# Antibody side chains at the surface of a DUF1870 protein

The target was a DUF1870 family protein from Mobiluncus mulieris.

Target sequence: MTPLEFQAIRQIIGYSVKELADYLGANPSSITRWSSEETPIPTRIETATNTLLQKFIAGVAVAAAGRLPVATTAIEYEPLAEKISAQLGFPVPWFTYRALIGAGMLRLVSAAPIF

Starting antibody Fv, numbered sequentially along each chain: VH: QVQLQESGPGLVKPSETLSLTCTVSGGPIYNPDVYWGWIRQPPGKGLEWIGSILQKKYPNYNPSLKSRVTISVDTSKNQFSLKMNSMTAADTAVYYCARLRVGVLSSTSPVLVQFFDYWGQGTLVTVSS VL: QSALTQPPSVSGAPGQRVAISCTGSSADIGEDDPFHWYQQLPRTAPKLLIYGNSKRPSGVPDRFSGSQSGTSASLVITGLQPEDEADYFCQSWDFSLAAYVFGTGTKVTVL

Folding the sequences together gives this model.
């Protein structure tokens, strides 16, 4: 996994540096260093990050099928976050929820006969 | 490999708080691919999920019990705990700790699987005056 | 209450085939949500038997098999043995309860 790929995965999932650090059990400064080529990415971190991406992709399929509870604002989402995180098997903060919805729409458009 | 063992009192008085601890051996409690959970079984009856926790920060609770339940983690002792308030006779059950594995099947069309792959032996908790 | 219904009991002679159903509703269980199965021997903790509908963990004999059709699942035991006498529970995620739910349980009796 390249530093660019590591940074891009975090951004696609919609995790902050702190949220990814909490998930991986790392310091936020380590997230920054792994993203900028300052230090090599440990194999354990690479594996956990790839697994998180796979969980996100599985969640995108749930979103595309219309199986996520609907929230249009962060305030509406707040009481749903625990339920959705349990449903999808990883922590789903507001921006990750939005990323799932957006990626679900992209999946639906890609499956239609358009380019 | 991973083993779980419940500990705590076997008898609780009505209206009091149950406090149970699960000790994890054979692996670190910190693991982003697993949640640490509590499940109960009333004598001669089925299984009920109480709640689970990811690391220290991400608890998930059964909505039917959420108002009474707290799950926490002590990483220095490699333990996680259940606290359940306001116990009644209906809460008499065998209480299990278990590991909830979160995995993904198929790399091309990922499908989420969430299942309890390791269980403790269980501890009977009786609620009686 | 459980959203997953199982027959209370099934029985068979040694060597026979038994099947256990686990039935959910589409309002509670997603069409593609996998089922998992647990064996509970008398006076013991449950043990994972099948995950992801049909996958066997290491150490589970191949006479145990599972399948899914829509919001229902089936566990099949072929070549039934006396040690298979146990309670069997299915498990999935219930969307309306927002909970992991277990089936009502099936006692397998070996005659």
């Amino acid at each position: 996994m390249t530093p660019l790929e590591f940074q891009a995965i975090r951004q696609i999932i919609g995790y902050s540096v702190k949220e990814l650090a909490d998930y991986l059990g790392a310091n936020p400064s380590s997230i920054t260093r792994w993203s900028s080529e300052e230090t090599p990415i440990p194999t354990r971190i690479e594996t956990a990050t790839n697994t998180l991406l796979q969980k996100f992709i599985a969640g995108v399929a749930v979103a595309a099928a219309g199986r996520l509870p609907v929230a249009t604002t962060a305030i509406e989402y707040e009481p749903l976050a625990e339920k959705i995180s349990a449903q999808l098997g990883f922590p789903v903060p507001w921006f990750t929820y939005r990323a799932l919805i957006g990626a679900g729409m992209l999946r639906l458009v890609s499956a239609a006969p358009i380019f | 490999q991973v083993q779980l063992q419940e500990s705590g009192p076997g008898l609780v008085k009505p209206s009091e708080t149950l406090s149970l601890t699960c000790t994890v051996s054979g692996g670190p409690i910190y693991n982003p691919d697993v949640y640490w959970g509590w499940i109960r079984q009333p004598p001669g009856k089925g299984l009920e999920w109480i709640g689970s926790i990811l690391q220290k920060k991400y608890p998930n609770y059964n909505p039917s019990l959420k108002s009474r339940v707290t799950i926490s983690v002590d990483t220095s002792k490699n333990q996680f705990s259940l606290k359940m308030n306001s116990m009644t006779a209906a809460d008499t059950a065998v209480y299990y700790c278990a590991r909830l594995r979160v995995g993904v099947l198929s790399s091309t069309s990922p499908v989420l699987v969430q299942f309890f792959d390791y269980w403790g032996q269980g501890t009977l908790v009786t609620v009686s005056s | 209450q459980s959203a997953l219904t199982q027959p209370p009991s099934v029985s068979g002679a040694p060597g026979q085939r038994v099947a256990i159903s686990c039935t959910g509703s589409s309002a509670d269980i997603g069409e593609d949500d996998p089922f998992h199965w647990y064996q509970q021997l008398p006076r013991t903790a449950p043990k994972l038997l099948i995950y992801g509908n049909s996958k066997r963990p290491s150490g589970v004999p191949d006479r145990f098999s599972g399948s899914q059709s829509g919001t229902s699942a089936s566990l099949v035991i072929t070549g039934l043995q006396p040690e298979d006498e146990a309670d069997y529970f299915c498990q999935s995620w219930d969307f309306s309860l927002a909970a992991y739910v277990f089936g009502t349980g099936t006692k397998v009796t070996v005659l």

All structures and binding effects here were computed and would need confirming by experiment.

## Loop contacts around target Gln87 and Leu88

Together, heavy-chain p.Tyr30Phe and p.Leu112Tyr greatly reduced predicted affinity relative to the start. Tyr30 had hydrogen-bonded to the backbone of target Asp22, Tyr23 and Gly25, while Leu112 had rested against target Leu88. One swap removed a hydroxyl and the other added bulk, but no reliable complex emerged to show which mattered.

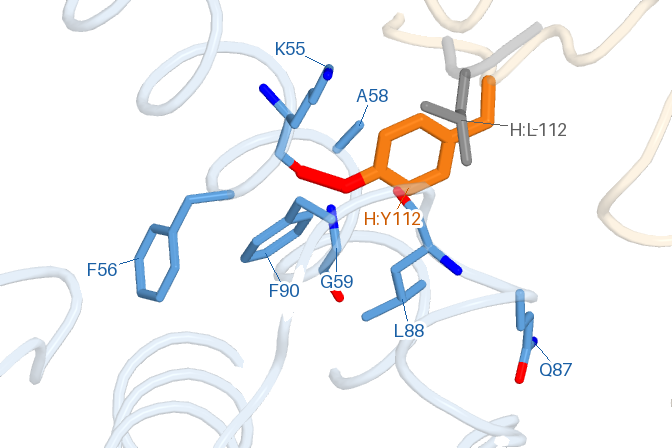
Heavy-chain p.Leu112Tyr near target Lys55, Ala58 and Leu88, with the old side chain gray, the new one orange and target residues blue. Only one of the repeated predictions is pictured each time, with dashes for its possible hydrogen bonds; the text follows the consensus of the predictions, so the two can differ.

The design with heavy-chain p.Pro28Ser and light-chain p.Phe95Tyr was a keeper, predicted to bind better, and became the running best. Position 28 made no lasting contact either way. Tyr95 kept the packing against target Gln87 and exchanged Pro69 and Lys83 for Arg67, whose polar side chain may suit tyrosine. Light-chain Asp32 lost its salt bridge to Arg67, however, and heavy-chain Tyr30 its bond to target Asp22, so the contacts did not fully explain the gain.

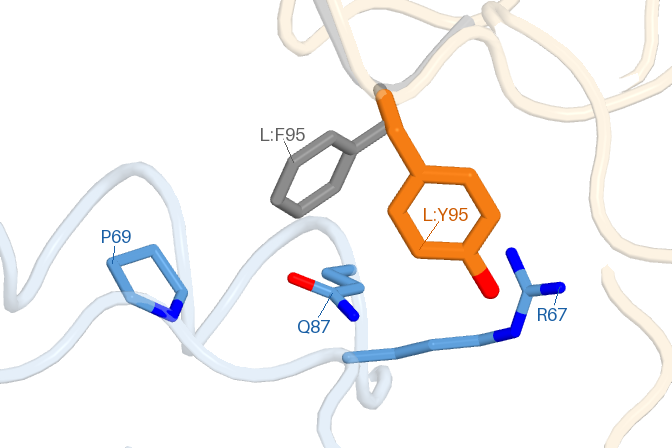
Light-chain p.Phe95Tyr with target Arg67, Pro69 and Gln87.

For heavy-chain p.Tyr35His and p.Gln114Phe, the computed call was far worse. Tyr35 had lain against target Gly89, and Gln114 had hydrogen-bonded to the backbone of target Ala86 and Gln87. A phenyl ring cannot replace such bonds, a possible reason the binder could not be placed confidently.

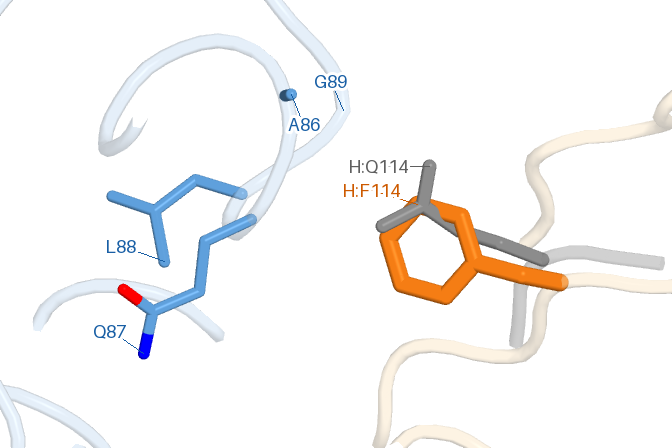
Heavy-chain p.Gln114Phe with target Ala86 through Gly89.

After heavy-chain p.Ser109Gly and p.Gln114Asn, the binder was predicted to hold on more loosely than the running best. Position 109 had no stable contact before or after. Asparagine retained the amide at 114 but only grazed the target, suggesting that the backbone bonds needed glutamine's extra reach.

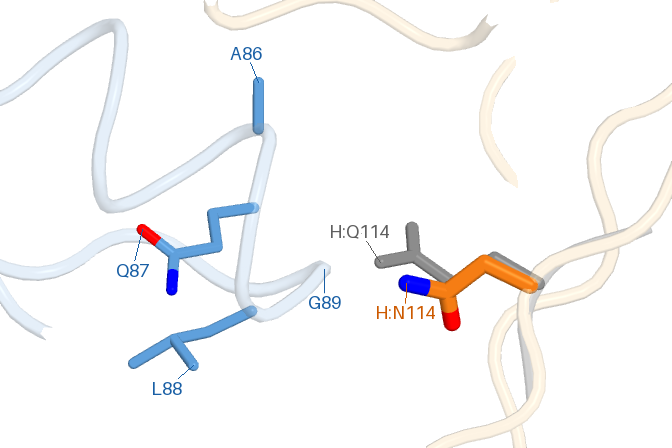
Heavy-chain p.Gln114Asn with target Ala86 through Gly89.

## The light-chain loops and their heavy-chain partners

The design with heavy-chain p.Val111Thr and light-chain p.Tyr100Glu was modelled to engage the target far less strongly than the running best. Position 111 lost a marginal touch on target Ala58, and position 100 lost its hydrogen bond to the backbone of target Ala86. Charged glutamate cannot donate a hydrogen bond as tyrosine can, which may have mattered.

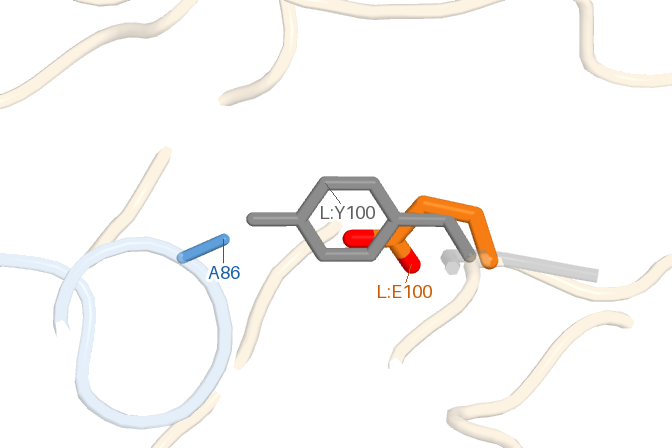
Light-chain p.Tyr100Glu with target Ala86.

Heavy-chain p.Asp33His with light-chain p.Tyr100Thr sharply reduced predicted affinity and left no dependable arrangement. Histidine lacked the negative charge through which Asp33 had paired with target Lys55, and threonine was probably too short to reach target Ala86.

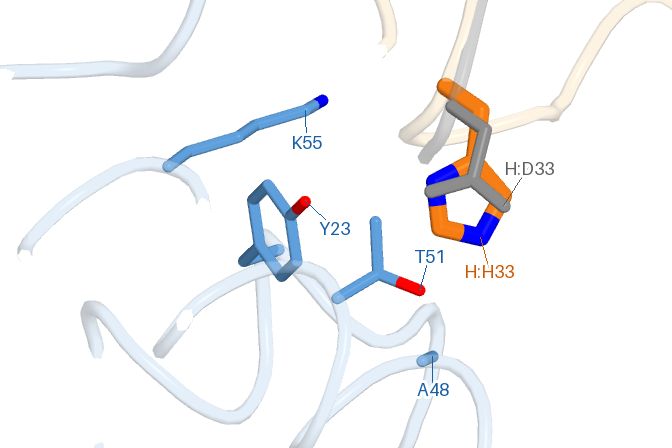
Heavy-chain p.Asp33His with target Tyr23, Thr51 and Lys55.

The design with heavy-chain p.Pro59Gly and light-chain p.Ile29Phe was one to drop, with far worse predicted binding. Pro59 had only brushed target Glu82, and Ile29 target Arg67, so direct contacts explained little. A looser backbone or a bulkier ring might have disturbed the loops, but the complex was too uncertain to tell.

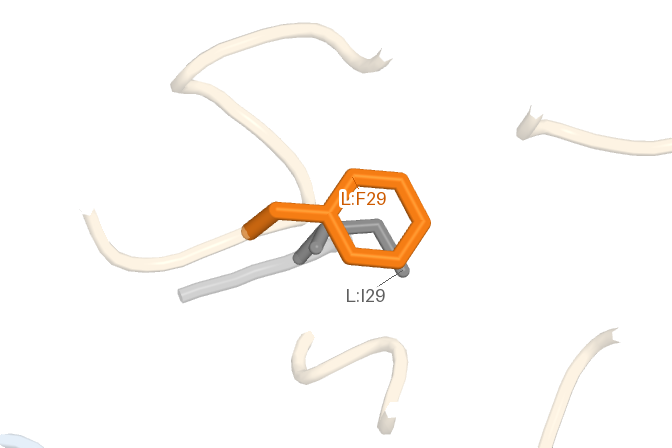
Light-chain p.Ile29Phe, with no target residue near enough to draw.

For light-chain p.Trp93Tyr and p.Tyr100Glu, the predicted call was far worse. Trp93 had covered target Ala86 and Gln87, whereas the smaller tyrosine reached only Gln87, and Glu100 again found no steady partner. Both positions thus let go of Ala86, and new contacts there from heavy-chain Tyr35 apparently could not compensate.

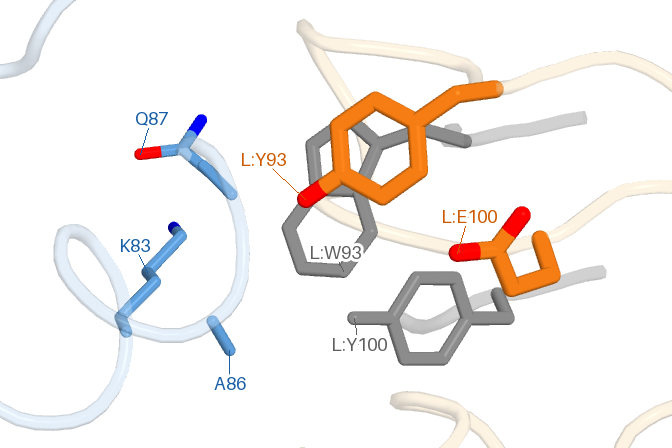
Light-chain p.Trp93Tyr and p.Tyr100Glu with target Lys83, Ala86 and Gln87.

After heavy-chain p.Asn60Val and light-chain p.Trp93Asn, the binder was expected to hold on far more loosely, with no trustworthy placement. Asn60 had packed against target Glu82 and Ala86, and Trp93 against target Ala86 and Gln87. Adding a branched hydrophobe and removing a broad ring plausibly spoiled the fit to this helix.

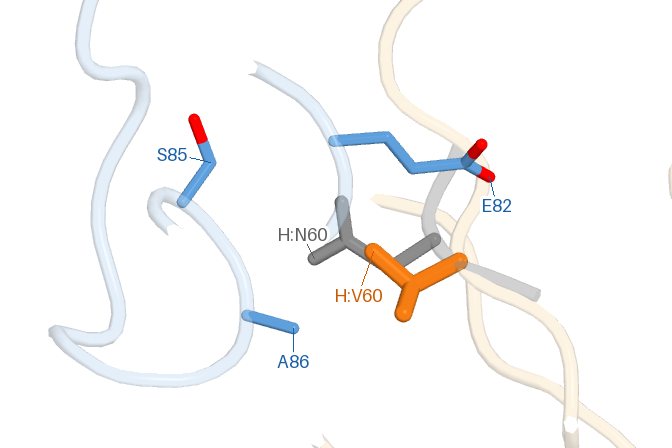
Heavy-chain p.Asn60Val with target Glu82, Ser85 and Ala86.

The design with heavy-chain p.Lys56Thr and light-chain p.Trp93Phe was predicted to engage the target less strongly than the running best. Neither residue at 56 made a lasting contact. Phe93, like tyrosine, kept target Gln87 but lost Ala86, suggesting that it took tryptophan's double ring to span both.

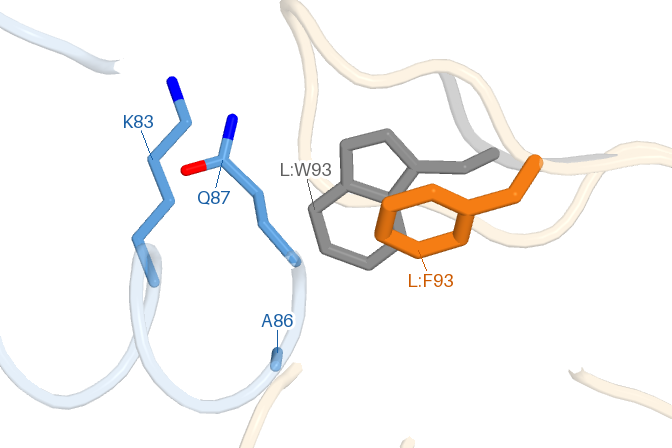
Light-chain p.Trp93Phe with target Lys83, Ala86 and Gln87.

## The heavy chain around target Tyr23, Lys55 and Gly89

Heavy-chain p.Pro32Val with p.Tyr35Asn greatly reduced computed affinity. Val32 still leaned on target Tyr23 but lost the backbone hydrogen bond to it, and Asn35 gave up the packing against target Gly89. The binder also shifted on the target, perhaps because the loop had lost both a rigid proline and a large supporting ring.

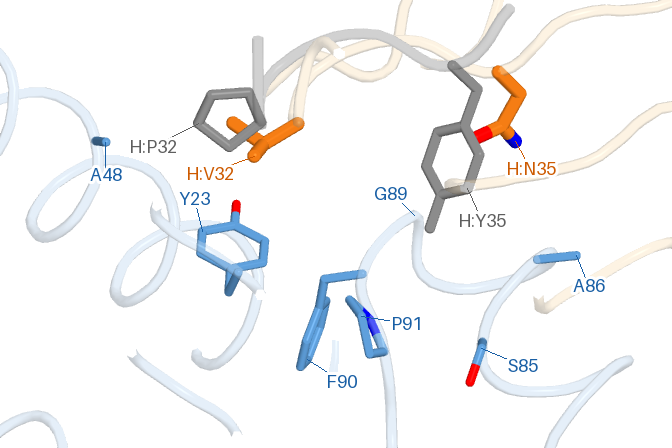
Heavy-chain p.Pro32Val and p.Tyr35Asn with target Tyr23, Ala86 and Gly89.

Heavy-chain p.Tyr35Leu with p.Gln114Leu brought no real gain or loss in predicted binding, and the running best stayed. Leu35 sat against target Ala86 instead of Gly89, while Leu114 lost the backbone bonds and merely skimmed the surface. The binder moved, bringing heavy-chain Tyr30 into hydrogen bonds with target Asp22 and Tyr23, and heavy-chain Leu54 against target Ser85. These contacts may have offset the losses.

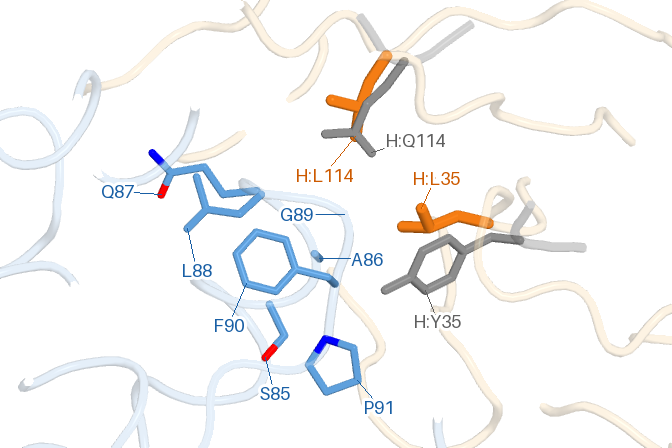
Heavy-chain p.Gln114Leu and p.Tyr35Leu with target Ser85 through Pro91.

For heavy-chain p.Pro59Lys and p.Val102Trp, the computed call was far worse, and no convincing complex formed. Pro59 had hardly met target Glu82, while Val102 had nestled against target Lys55 and Gly89. Tryptophan may have been too large for that space, although losing the proline could also have reshaped its loop.

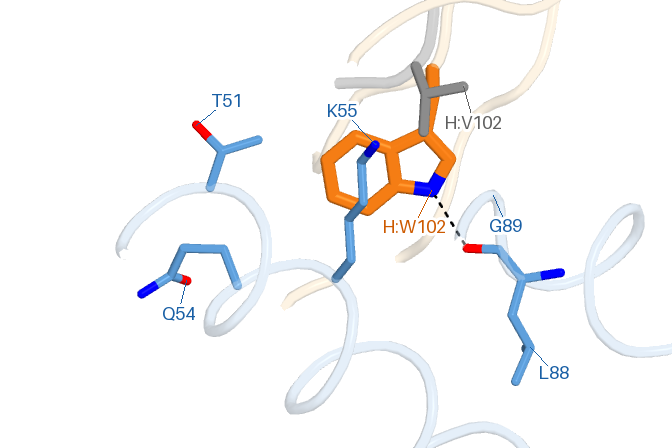
Heavy-chain p.Val102Trp with target Gln54, Lys55, Leu88 and Gly89.

After heavy-chain p.Tyr58Lys and p.Ser109Glu, the binder was predicted to hold on much more loosely, and its position was uncertain. Tyr58 had rested on target Pro91, whereas Ser109 had no regular partner. Aromatic rings pack well against proline, and a flexible, charged lysine was probably a poor substitute.

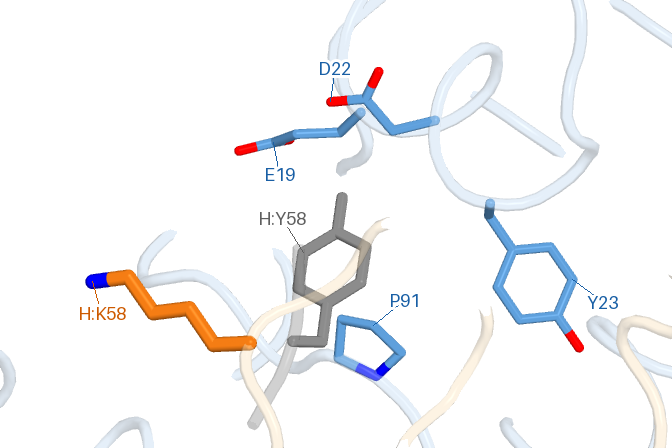
Heavy-chain p.Tyr58Lys with target Glu19, Asp22, Tyr23 and Pro91.

The design with heavy-chain p.Tyr30Phe and p.Val102Thr was modelled to engage the target more strongly than the running best, and replaced it. Tyr30 had by then no steady contact, and Phe30 made none. Thr102, close to valine in size, stayed against target Gly89 and added hydrogen bonds to that residue's backbone and to target Lys55. Heavy-chain Leu112 gained packing against target Lys55 and Ala58, while heavy-chain Pro32 and Asp33 lost their respective hydrogen bond and salt bridge to Lys55. The new hydroxyl offered a plausible explanation, but neither swap was tested alone.

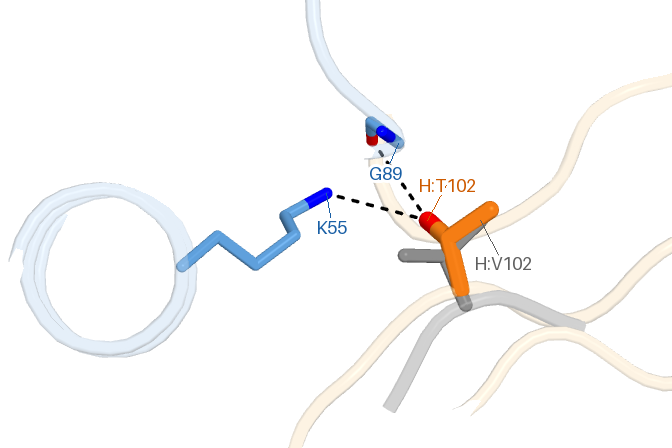
Heavy-chain p.Val102Thr with target Lys55 and Gly89.

Heavy-chain p.Tyr58Arg with light-chain p.Tyr100Asp cut predicted affinity steeply, leaving no credible placement. The first tyrosine had packed against target Pro91, and the second had bonded to the backbone of target Ala86. Charged side chains probably filled neither role.

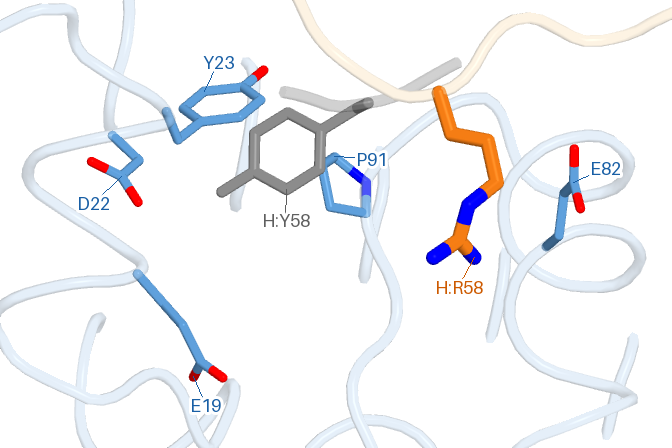
Heavy-chain p.Tyr58Arg with target Asp22, Tyr23, Glu82 and Pro91.

## The interface as a whole

The best design overall carried heavy-chain p.Pro28Ser, p.Tyr30Phe and p.Val102Thr with light-chain p.Phe95Tyr. It was predicted to bind better than the start, through a confidently modelled interface.

Final design: VH: QVQLQESGPGLVKPSETLSLTCTVSGGSIFNPDVYWGWIRQPPGKGLEWIGSILQKKYPNYNPSLKSRVTISVDTSKNQFSLKMNSMTAADTAVYYCARLRTGVLSSTSPVLVQFFDYWGQGTLVTVSS VL: QSALTQPPSVSGAPGQRVAISCTGSSADIGEDDPFHWYQQLPRTAPKLLIYGNSKRPSGVPDRFSGSQSGTSASLVITGLQPEDEADYFCQSWDYSLAAYVFGTGTKVTVL

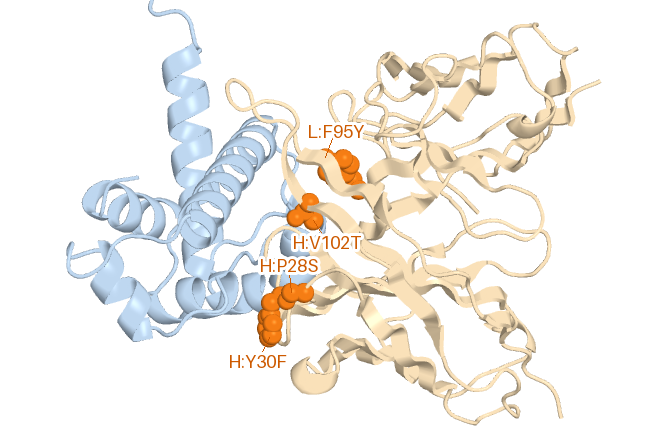
The whole final complex, with the target pale blue, the binder pale orange and the side chains that differ from the start as orange spheres.

Because every design paired two swaps, the preferences at single positions remained inferences. At target Ala86 and Gln87, the predictions favored a broad tryptophan at light-chain 93 and long hydrogen-bond donors, light-chain Tyr100 and heavy-chain Gln114, with light-chain Tyr95 extending to target Arg67. Heavy-chain Gln114 was replaced without predicted loss only when it and heavy-chain Tyr35 both became leucine.

Elsewhere on the heavy chain, the predictions favored a small, polar Thr102 between target Lys55 and Gly89, an aromatic Tyr58 on target Pro91, Tyr35 on target Gly89, and an aliphatic Leu112 against target Ala58 and Leu88. They disfavored designs with large rings at heavy-chain 102, 112 or 114, charges at heavy-chain 58 or light-chain 100, smaller side chains at light-chain 93, or loss of heavy-chain Pro32 or Pro59.